The target is the bacterial flagellar protein FliJ.

Target sequence: MMPFPLQTVLDVRKRQEERSLMDFVEEVRCLKEEKERLGGLQRQVNDALGLLRNLQEKTVEVMEMEMHLVHVRCCRRLVQEQRSVVEQREEEVRARRERLVHAMKERKVMETLRDHHDGEQKKKEETREQAAMDERAIIGARRKKK

Starting binder sequence: MSEAEKRIKELYKEAFKLFNEEAPSPEKIREVLKEAKKYKDHPEQKRKAILLEKFLKAMLQMVE

Predicted complex (target, then binder):
């Protein structure tokens, strides 16, 4: 049985797939961390708004009200900036997913070629074995007539 | 106006000054934050001190 002539290419494609998988998994982990950070910042906005609601019936100095408004604005800016970071990370995850899918397809193409090669080599071996058995029977039949 | 009230107003003014700077020093923000925390249990200034603390912490998140 002859070895698959493109085995080295298959091995390279398997390694490429493994790297793409690890890259994808790491980026998903990073995205999760960034989303958790976003959740924390969103809670800060809610807390800031809650402080404003707690002032509804109180007389509040202009300086204190000004600080509430700037604090809310500051917290909202943090959320806006982190939302952009999450969006960028989501794009990177999609890109790494596409690379993984591509690597999987390339590996599958090579495995299909190897499976066909091995199947054809098995058929050739079976044909040689049958021909050898037929040859021995013919030789044996000729000797008996003699 | 109480001594605590005067001090809280001074800290508010300092916090606004830091916020309006292009590159405020994180160390100065922490100094004002440390002062604000002294009033977190003050019977009359607690509300203002808590707000000031939260704002300063948000500023630190922005510059760091």
């Amino acid at each position: 049985m002859m070895p698959f002539p493109l085995q080295t290419v298959l091995d390279v494609r398997k390694r490429q797939e493994e790297r793409s998988l690890m890259d994808f998994v790491e980026e998903v982990r990073c995205l999760k961390e960034e989303k958790e950070r976003l959740g924390g910042l969103q809670r800060q906005v809610n807390d800031a708004l809650g402080l404003l609601r707690n002032l509804q019936e109180k007389t509040v100095e202009v300086m204190e009200m000004e600080m509430h408004l700037v604090h809310v604005r500051c917290c909202r800016r943090l959320v806006q900036e982190q939302r952009s970071v999450v969006e960028q990370r989501e794009e990177e995850v999609r890109a790494r997913r596409e690379r993984l899918v591509h690597a999987m397809k390339e590996r599958k193409v090579m495995e299909t070629l190897r499976d066909h090669h091995d199947g054809e080599q098995k058929k050739k071996e079976e044909t040689r074995e049958q021909a050898a058995m037929d040859e021995r029977a013919i030789i044996g039949a000729r000797r008996k007539k003699k | 106006m109480s001594e605590a009230e005067k001090r809280i107003k001074e800290l508010y003014k300092e916090a606004f000054k830091l916020f309006n700077e292009e590159a405020p020093s994180p160390e100065k923000i922490r100094e004002v934050l440390k002062e604000a925390k002294k009033y977190k249990d003050h019977p009359e200034q607690k509300r203002k001190a808590i707000l000031l603390e939260k704002f300063l912490k948000a500023m630190l998140q922005m510059v760091e």

All structures and binding effects described here are predicted by computation, and none has been measured.

The first design changes binder Lys9 to Ala, Tyr12 to Arg, Phe16 to Trp and Ala58 to Lys. None of these has a steady target contact in the parent, which is the starting binder. The edits likely make a much looser binder and are dropped. The model cannot place the variant reliably, so contacts offer no explanation.

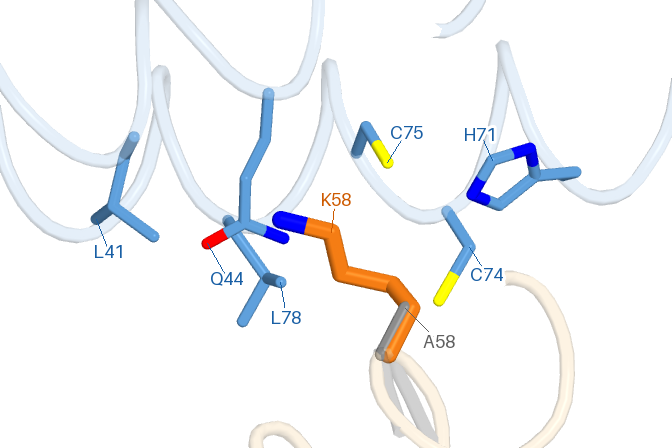
Binder Ala58 to Lys, overlaid on the parent's pose near target His71, Cys74 and Leu78, with the old side chain gray, the new one orange and target residues blue. In every panel, a dashed line is a polar contact in that particular model; a bond that most other predictions lack is treated as absent in the text.

The next design changes binder Lys9 to His in helix 1 and Phe55 to Arg in helix 3, neither in steady contact with the target. The pair is predicted to weaken the interaction and is not kept. No dependable pose emerges to show why.

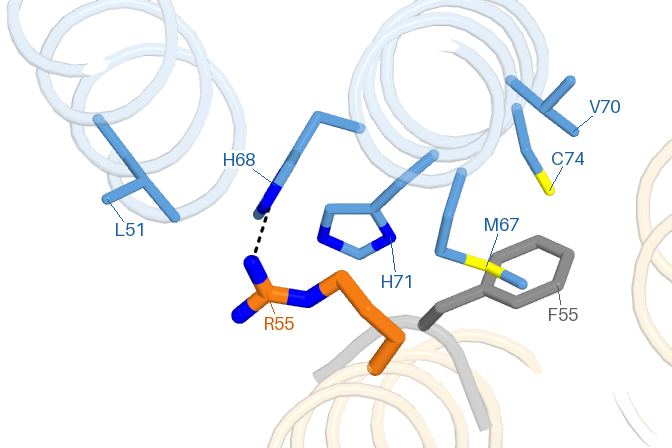
Binder Phe55 to Arg, with target Met67, Val70 and His71.

The same two binder positions, both without steady contacts, are then edited differently: Lys9 to Glu and Phe55 to Tyr. In sum, the prediction is a setback, and the parent stays. The pose is again uncertain, leaving the charge reversal and the added hydroxyl both possible causes.

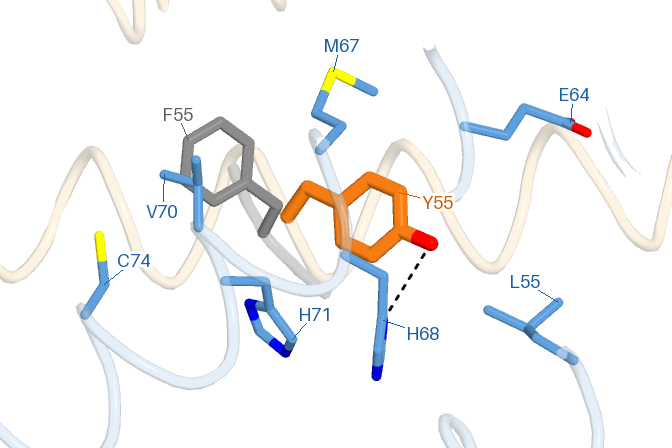
Binder Phe55 to Tyr, with target Met67, Val70 and His71.

Binder Phe19 to Tyr, in helix 1, comes with Gln61 to Lys, in helix 3. Neither old residue consistently touches the target. Set against the parent, the variant's computed binding is far superior, and it becomes the new parent. Tyr19 rests on target Val70, binder Phe16 gains contact with the same valine, and Lys61 lies against target Leu78. Aromatic rings and the hydrocarbon stem of lysine suit these nonpolar residues and may seat both helices, though neither edit can be credited alone.

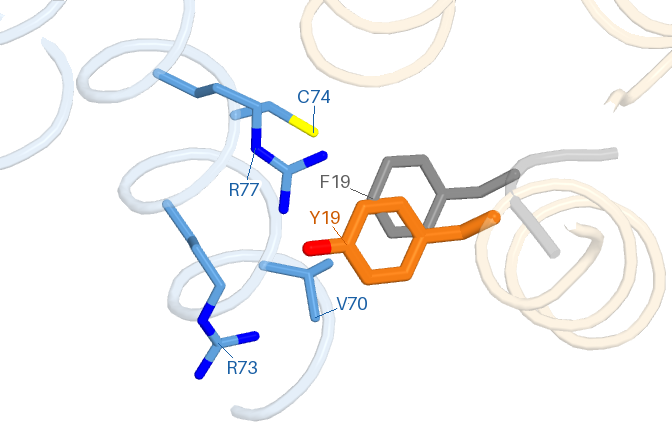
Binder Phe19 to Tyr, with target Val70, Arg73, Cys74 and Arg77.

Binder Phe16 to Gly is paired with Met62 to Glu. In the parent, Phe16 covers target Glu66, Met67 and Val70, while Met62 meets target Cys74, Arg77 and Leu78. According to the model, the edits sharply decrease binding, and they are discarded. No reliable pose remains. Removing a ring from one largely nonpolar patch and putting a charge on another probably costs hydrophobic burial, and glycine may also loosen the helix.

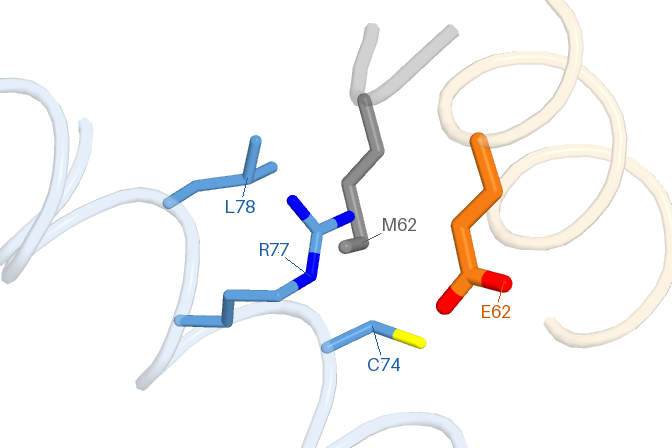
Binder Met62 to Glu, with target Cys74, Arg77 and Leu78.

The following design returns binder Tyr19 to Phe and changes Phe55 to Gln. Tyr19 touches target Val70, and Phe55 sits on target Met67, Val70 and His71. The variant's predicted grip is much looser than before, so the parent stands. Its placement is uncertain. The result fits a role for Tyr19 in the earlier gain, but glutamine may simply suit its largely nonpolar site poorly.

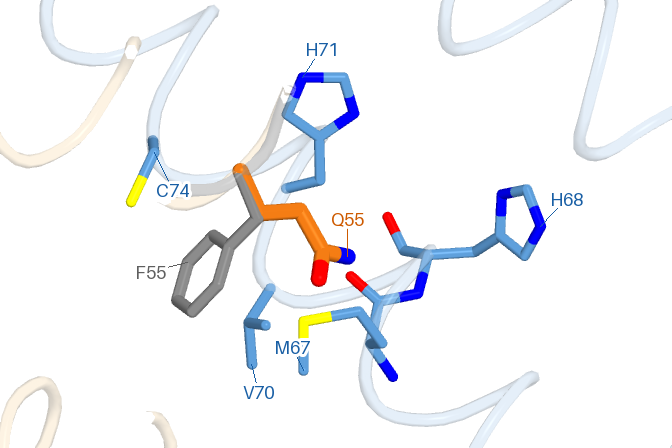
Binder Phe55 to Gln, overlaid on the parent's pose near target Met67, Val70 and His71.

Binder Phe55 to Asn and Met62 to Trp alter the helix 3 residues facing target Met67, Val70 and His71, and target Cys74, Arg77 and Leu78, respectively. They likely make a far looser binder and are rejected. Asn55 forms a hydrogen bond to the target's Met67 backbone but no longer reaches Val70. Trp62 misses target Cys74, and binder Lys54 leaves target His71. The new bond apparently cannot repay the lost packing, and rigid tryptophan may fit less well than flexible methionine.

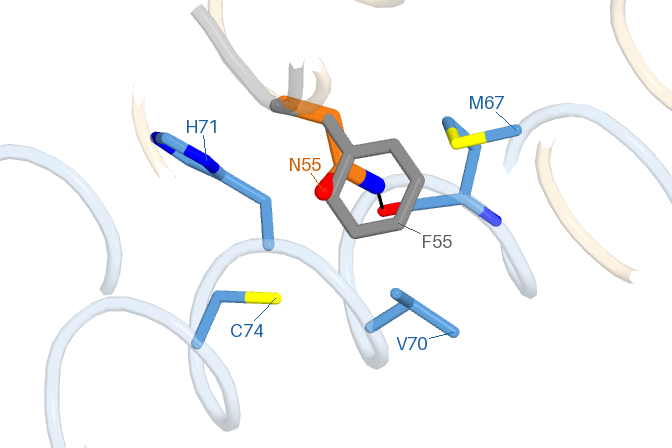
Binder Phe55 to Asn, with target Met67, Val70, His71 and Cys74.

Another design combines binder Ala4 to Glu, Tyr12 to Phe, Ala58 to Ile and Val63 to Ile. Tyr12 lies on target Met63 and Met67, Ala58 grazes target His71, Cys74, Cys75 and Leu78, and the other two have no steady contact. The edits leave the predicted interaction about as it was and are not adopted. Ile58 presses more fully on its four neighbors and Phe12 adds target Glu64, while binder Phe16 trades target Val70 for Met63. Gains and losses may cancel.

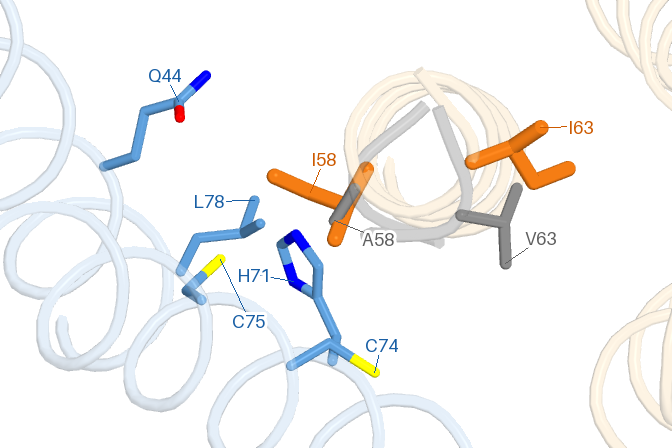
Binder Ala58 to Ile and Val63 to Ile, with target His71, Cys74, Cys75 and Leu78.

Binder Met1 to Ser, Asn20 to Gly, Lys54 to Leu and Ala58 to Leu follow. The first two positions lack steady contacts, Lys54 leans on target His71, and Ala58 only brushes the patch from target His71 to Leu78. The computed result is a setback, and the parent is retained. Leu54 keeps His71 and Leu58 fills out the patch, but binder Phe16 loses target Val70 and binder Lys61 loses target Leu78. Added bulk at 58 again brings no net benefit, perhaps because it displaces neighboring contacts. Glycine could also destabilize helix 1.

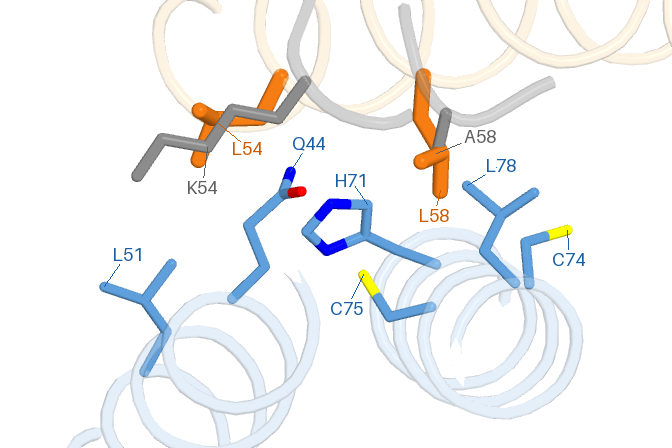
Binder Ala58 to Leu and Lys54 to Leu, with target His71, Cys74, Cys75 and Leu78.

Binder Phe16 to Glu accompanies Lys48 to Arg. Phe16 spans target Glu66, Met67 and Val70, and Lys48 forms a salt bridge with Glu61 in a target loop. Compared with the parent, the variant's modelled binding is far inferior, and it is set aside. There is no trustworthy pose. Arginine preserves the positive charge, so the likelier cause is Glu16, which would bring an acid against nonpolar residues and close to target Glu66.

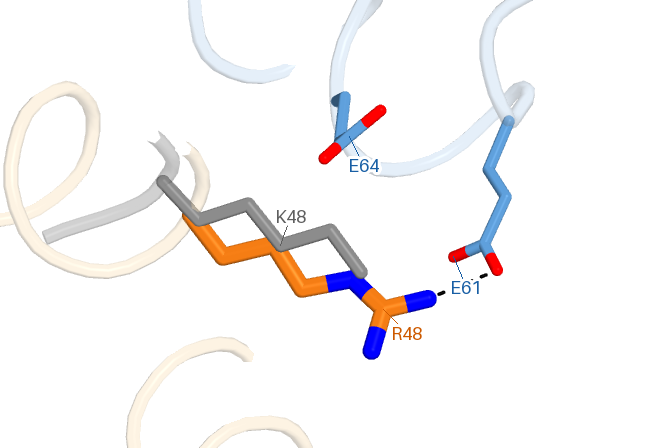
Binder Lys48 to Arg, with target Glu61 and Glu64.

Binder Tyr12 to Phe and Lys13 to Asn change adjacent helix 1 residues. Both touch target Met63, and Tyr12 also touches target Met67. According to the model, binding is essentially unaffected, and the parent is unchanged. Phe12 holds both methionines and adds target Glu64, whereas Asn13 hardly reaches Met63. This suggests that neither the hydroxyl at 12 nor the long chain at 13 is essential.

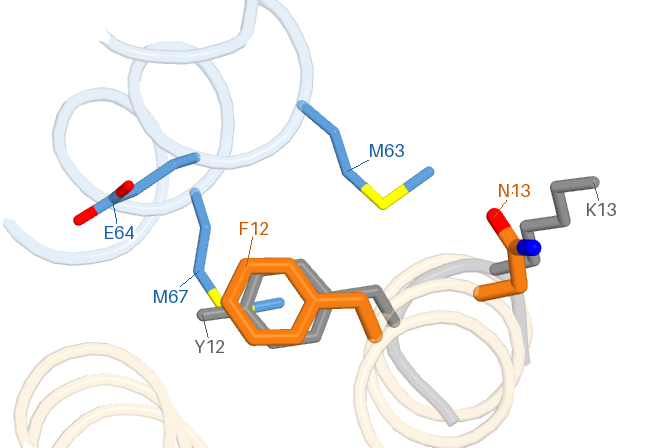
Binder Tyr12 to Phe and Lys13 to Asn, with target Met63, Glu64 and Met67.

Binder Tyr12 to Phe is next combined with Lys54 to Arg. Tyr12 contacts target Met63 and Met67, and Lys54 contacts target His71. The predicted grip is no tighter or looser than before, and neither edit is carried forward. Phe12 again keeps the methionines, Arg54 turns to target Leu51, and binder Phe16 shifts from target Val70 to Met63. The ring at 12 probably matters more than its hydroxyl, and 54 seems to accept either long basic residue.

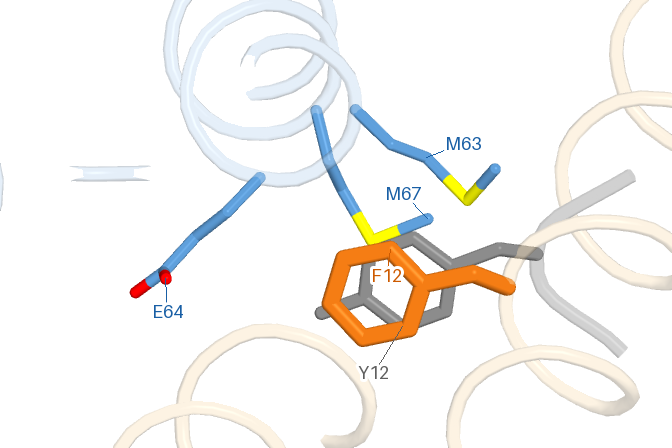
Binder Tyr12 to Phe, with target Met63, Glu64 and Met67.

The next edits are binder Tyr12 to Glu, Ala15 to Pro, Arg47 to Asn and Phe55 to Met. Tyr12, Phe55 and, lightly, Ala15 all touch target Met67, while Arg47 makes a salt bridge with target Glu64. The set likely yields a much looser binder and is dropped. Without a credible pose, the causes cannot be separated. Proline may disrupt helix 1, Glu12 would face methionines with a charge, and Asn47 cannot form the salt bridge.

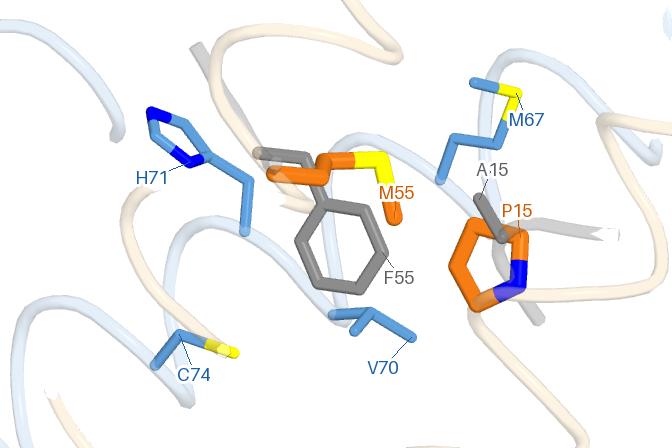
Binder Phe55 to Met and Ala15 to Pro, with target Met67, Val70, His71 and Cys74.

Binder Phe16 to Met, Leu51 to Met, Lys54 to Tyr and Phe55 to Asn together alter the residues covering target Glu66, Met67, His68, Val70 and His71. They are predicted to weaken the interaction greatly and are not kept. The pose shifts. Met16 retains the old contacts, but Met51 moves to target Leu55, Tyr54 moves to target Leu51, and Asn55 holds only target Met67. Binder Lys61 and Met62 lose target Leu78 and Arg77, respectively. Helix 3 appears to slip from its seat, which a new hydrogen bond from binder Tyr19 to target His71 does not offset.

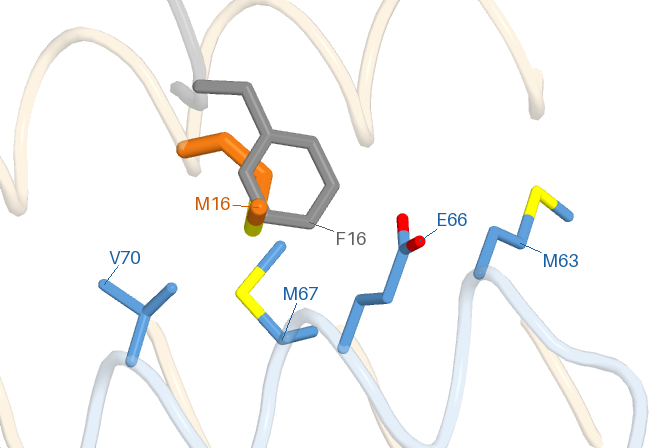
Binder Phe16 to Met, with target Met63, Glu66, Met67 and Val70.

Binder Ile8 to Met, Leu51 to Ile, Leu52 to Ile and Phe55 to Thr come next. Ile8 has no steady contact, Leu51 meets target Met67 and His68, Leu52 grazes target Met67, and Phe55 covers target Met67, Val70 and His71. In sum, the prediction is an improvement, and this design becomes the parent. Thr55 keeps all three contacts, Ile51 adds target His71, Ile52 sits more firmly on Met67, and Met8 stays off the interface. Binder Phe16 also gains target Met63. Compact, β-branched side chains may let helix 3 settle closer, with threonine's methyl offering packing that asparagine lacks, but no edit is isolated.

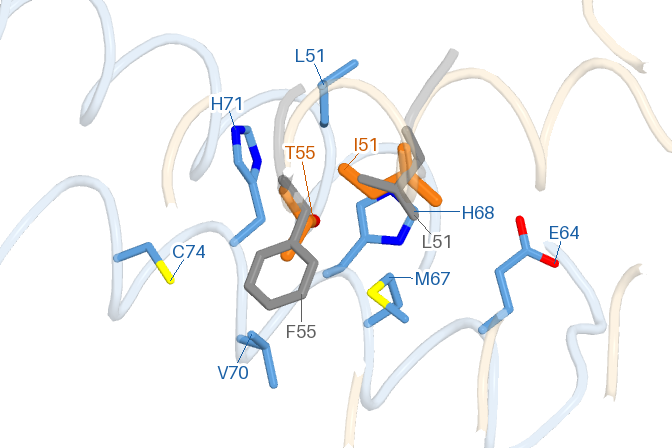
Binder Phe55 to Thr and Leu51 to Ile, with target Met67, His68, Val70 and His71.

A further design changes binder Phe16 to Pro, Ile52 to Leu, Lys61 to Glu and Met62 to Glu. On the target, Phe16 covers Met63, Glu66, Met67 and Val70, Ile52 touches Met67, Lys61 touches Leu78, and Met62 spans Cys74, Arg77 and Leu78. Against the parent, computed binding is far inferior, and the edits are discarded. Pro16 loses target Met63 and Val70, Leu52 keeps its contact, and binder Glu61 scarcely reaches Leu78. Glu62 gains a salt bridge with target Arg77 but gives up Cys74 and Leu78, and binder Lys48 loses its bridge to target Glu61. The new ion pair probably cannot replace so much nonpolar contact.

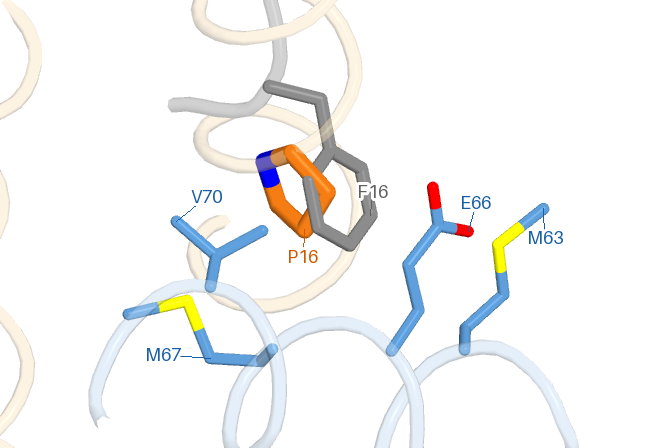
Binder Phe16 to Pro, with target Met63, Glu66, Met67 and Val70.

The best design carries Phe19 to Tyr and Gln61 to Lys, followed by Ile8 to Met, Leu51 to Ile, Leu52 to Ile and Phe55 to Thr. It is predicted to bind far better than the start, with a confidently modelled interface.

Final binder sequence: MSEAEKRMKELYKEAFKLYNEEAPSPEKIREVLKEAKKYKDHPEQKRKAIIIEKTLKAMLKMVE

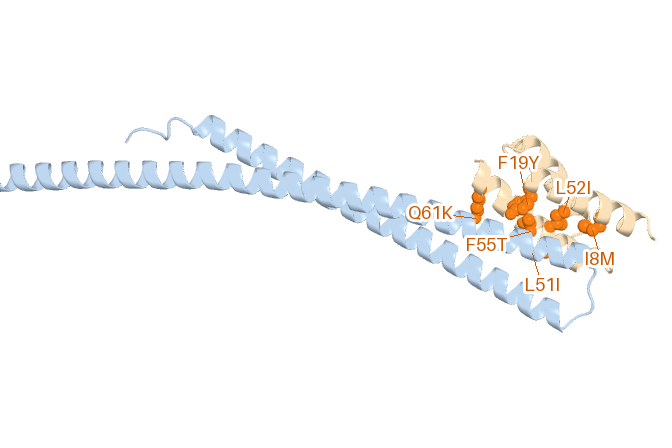
The whole final complex, with the target pale blue, the binder pale orange and side chains that differ from the start as orange spheres.

The predictions favor two binder helices covering the largely nonpolar stripe of target Met63, Met67, Val70, His71, Cys74 and Leu78. On binder helix 1, they favor Tyr or Phe at 12, Phe at 16 and Tyr at 19. On helix 3, they favor compact branched residues at 51, 52 and 55 around target Met67, and Lys61 and Met62 against target Leu78. Binder Arg47 and Lys48 supply salt bridges to target Glu64 and Glu61, while 54 tolerates Lys or Arg. Because every design carries several edits, these preferences are inferences from combinations. The predictions argue against acids on the nonpolar stripe, proline or glycine in helix 1, Asn or Gln at 55, and giving up packing for a single polar bond, and they show no benefit from enlarging Ala58.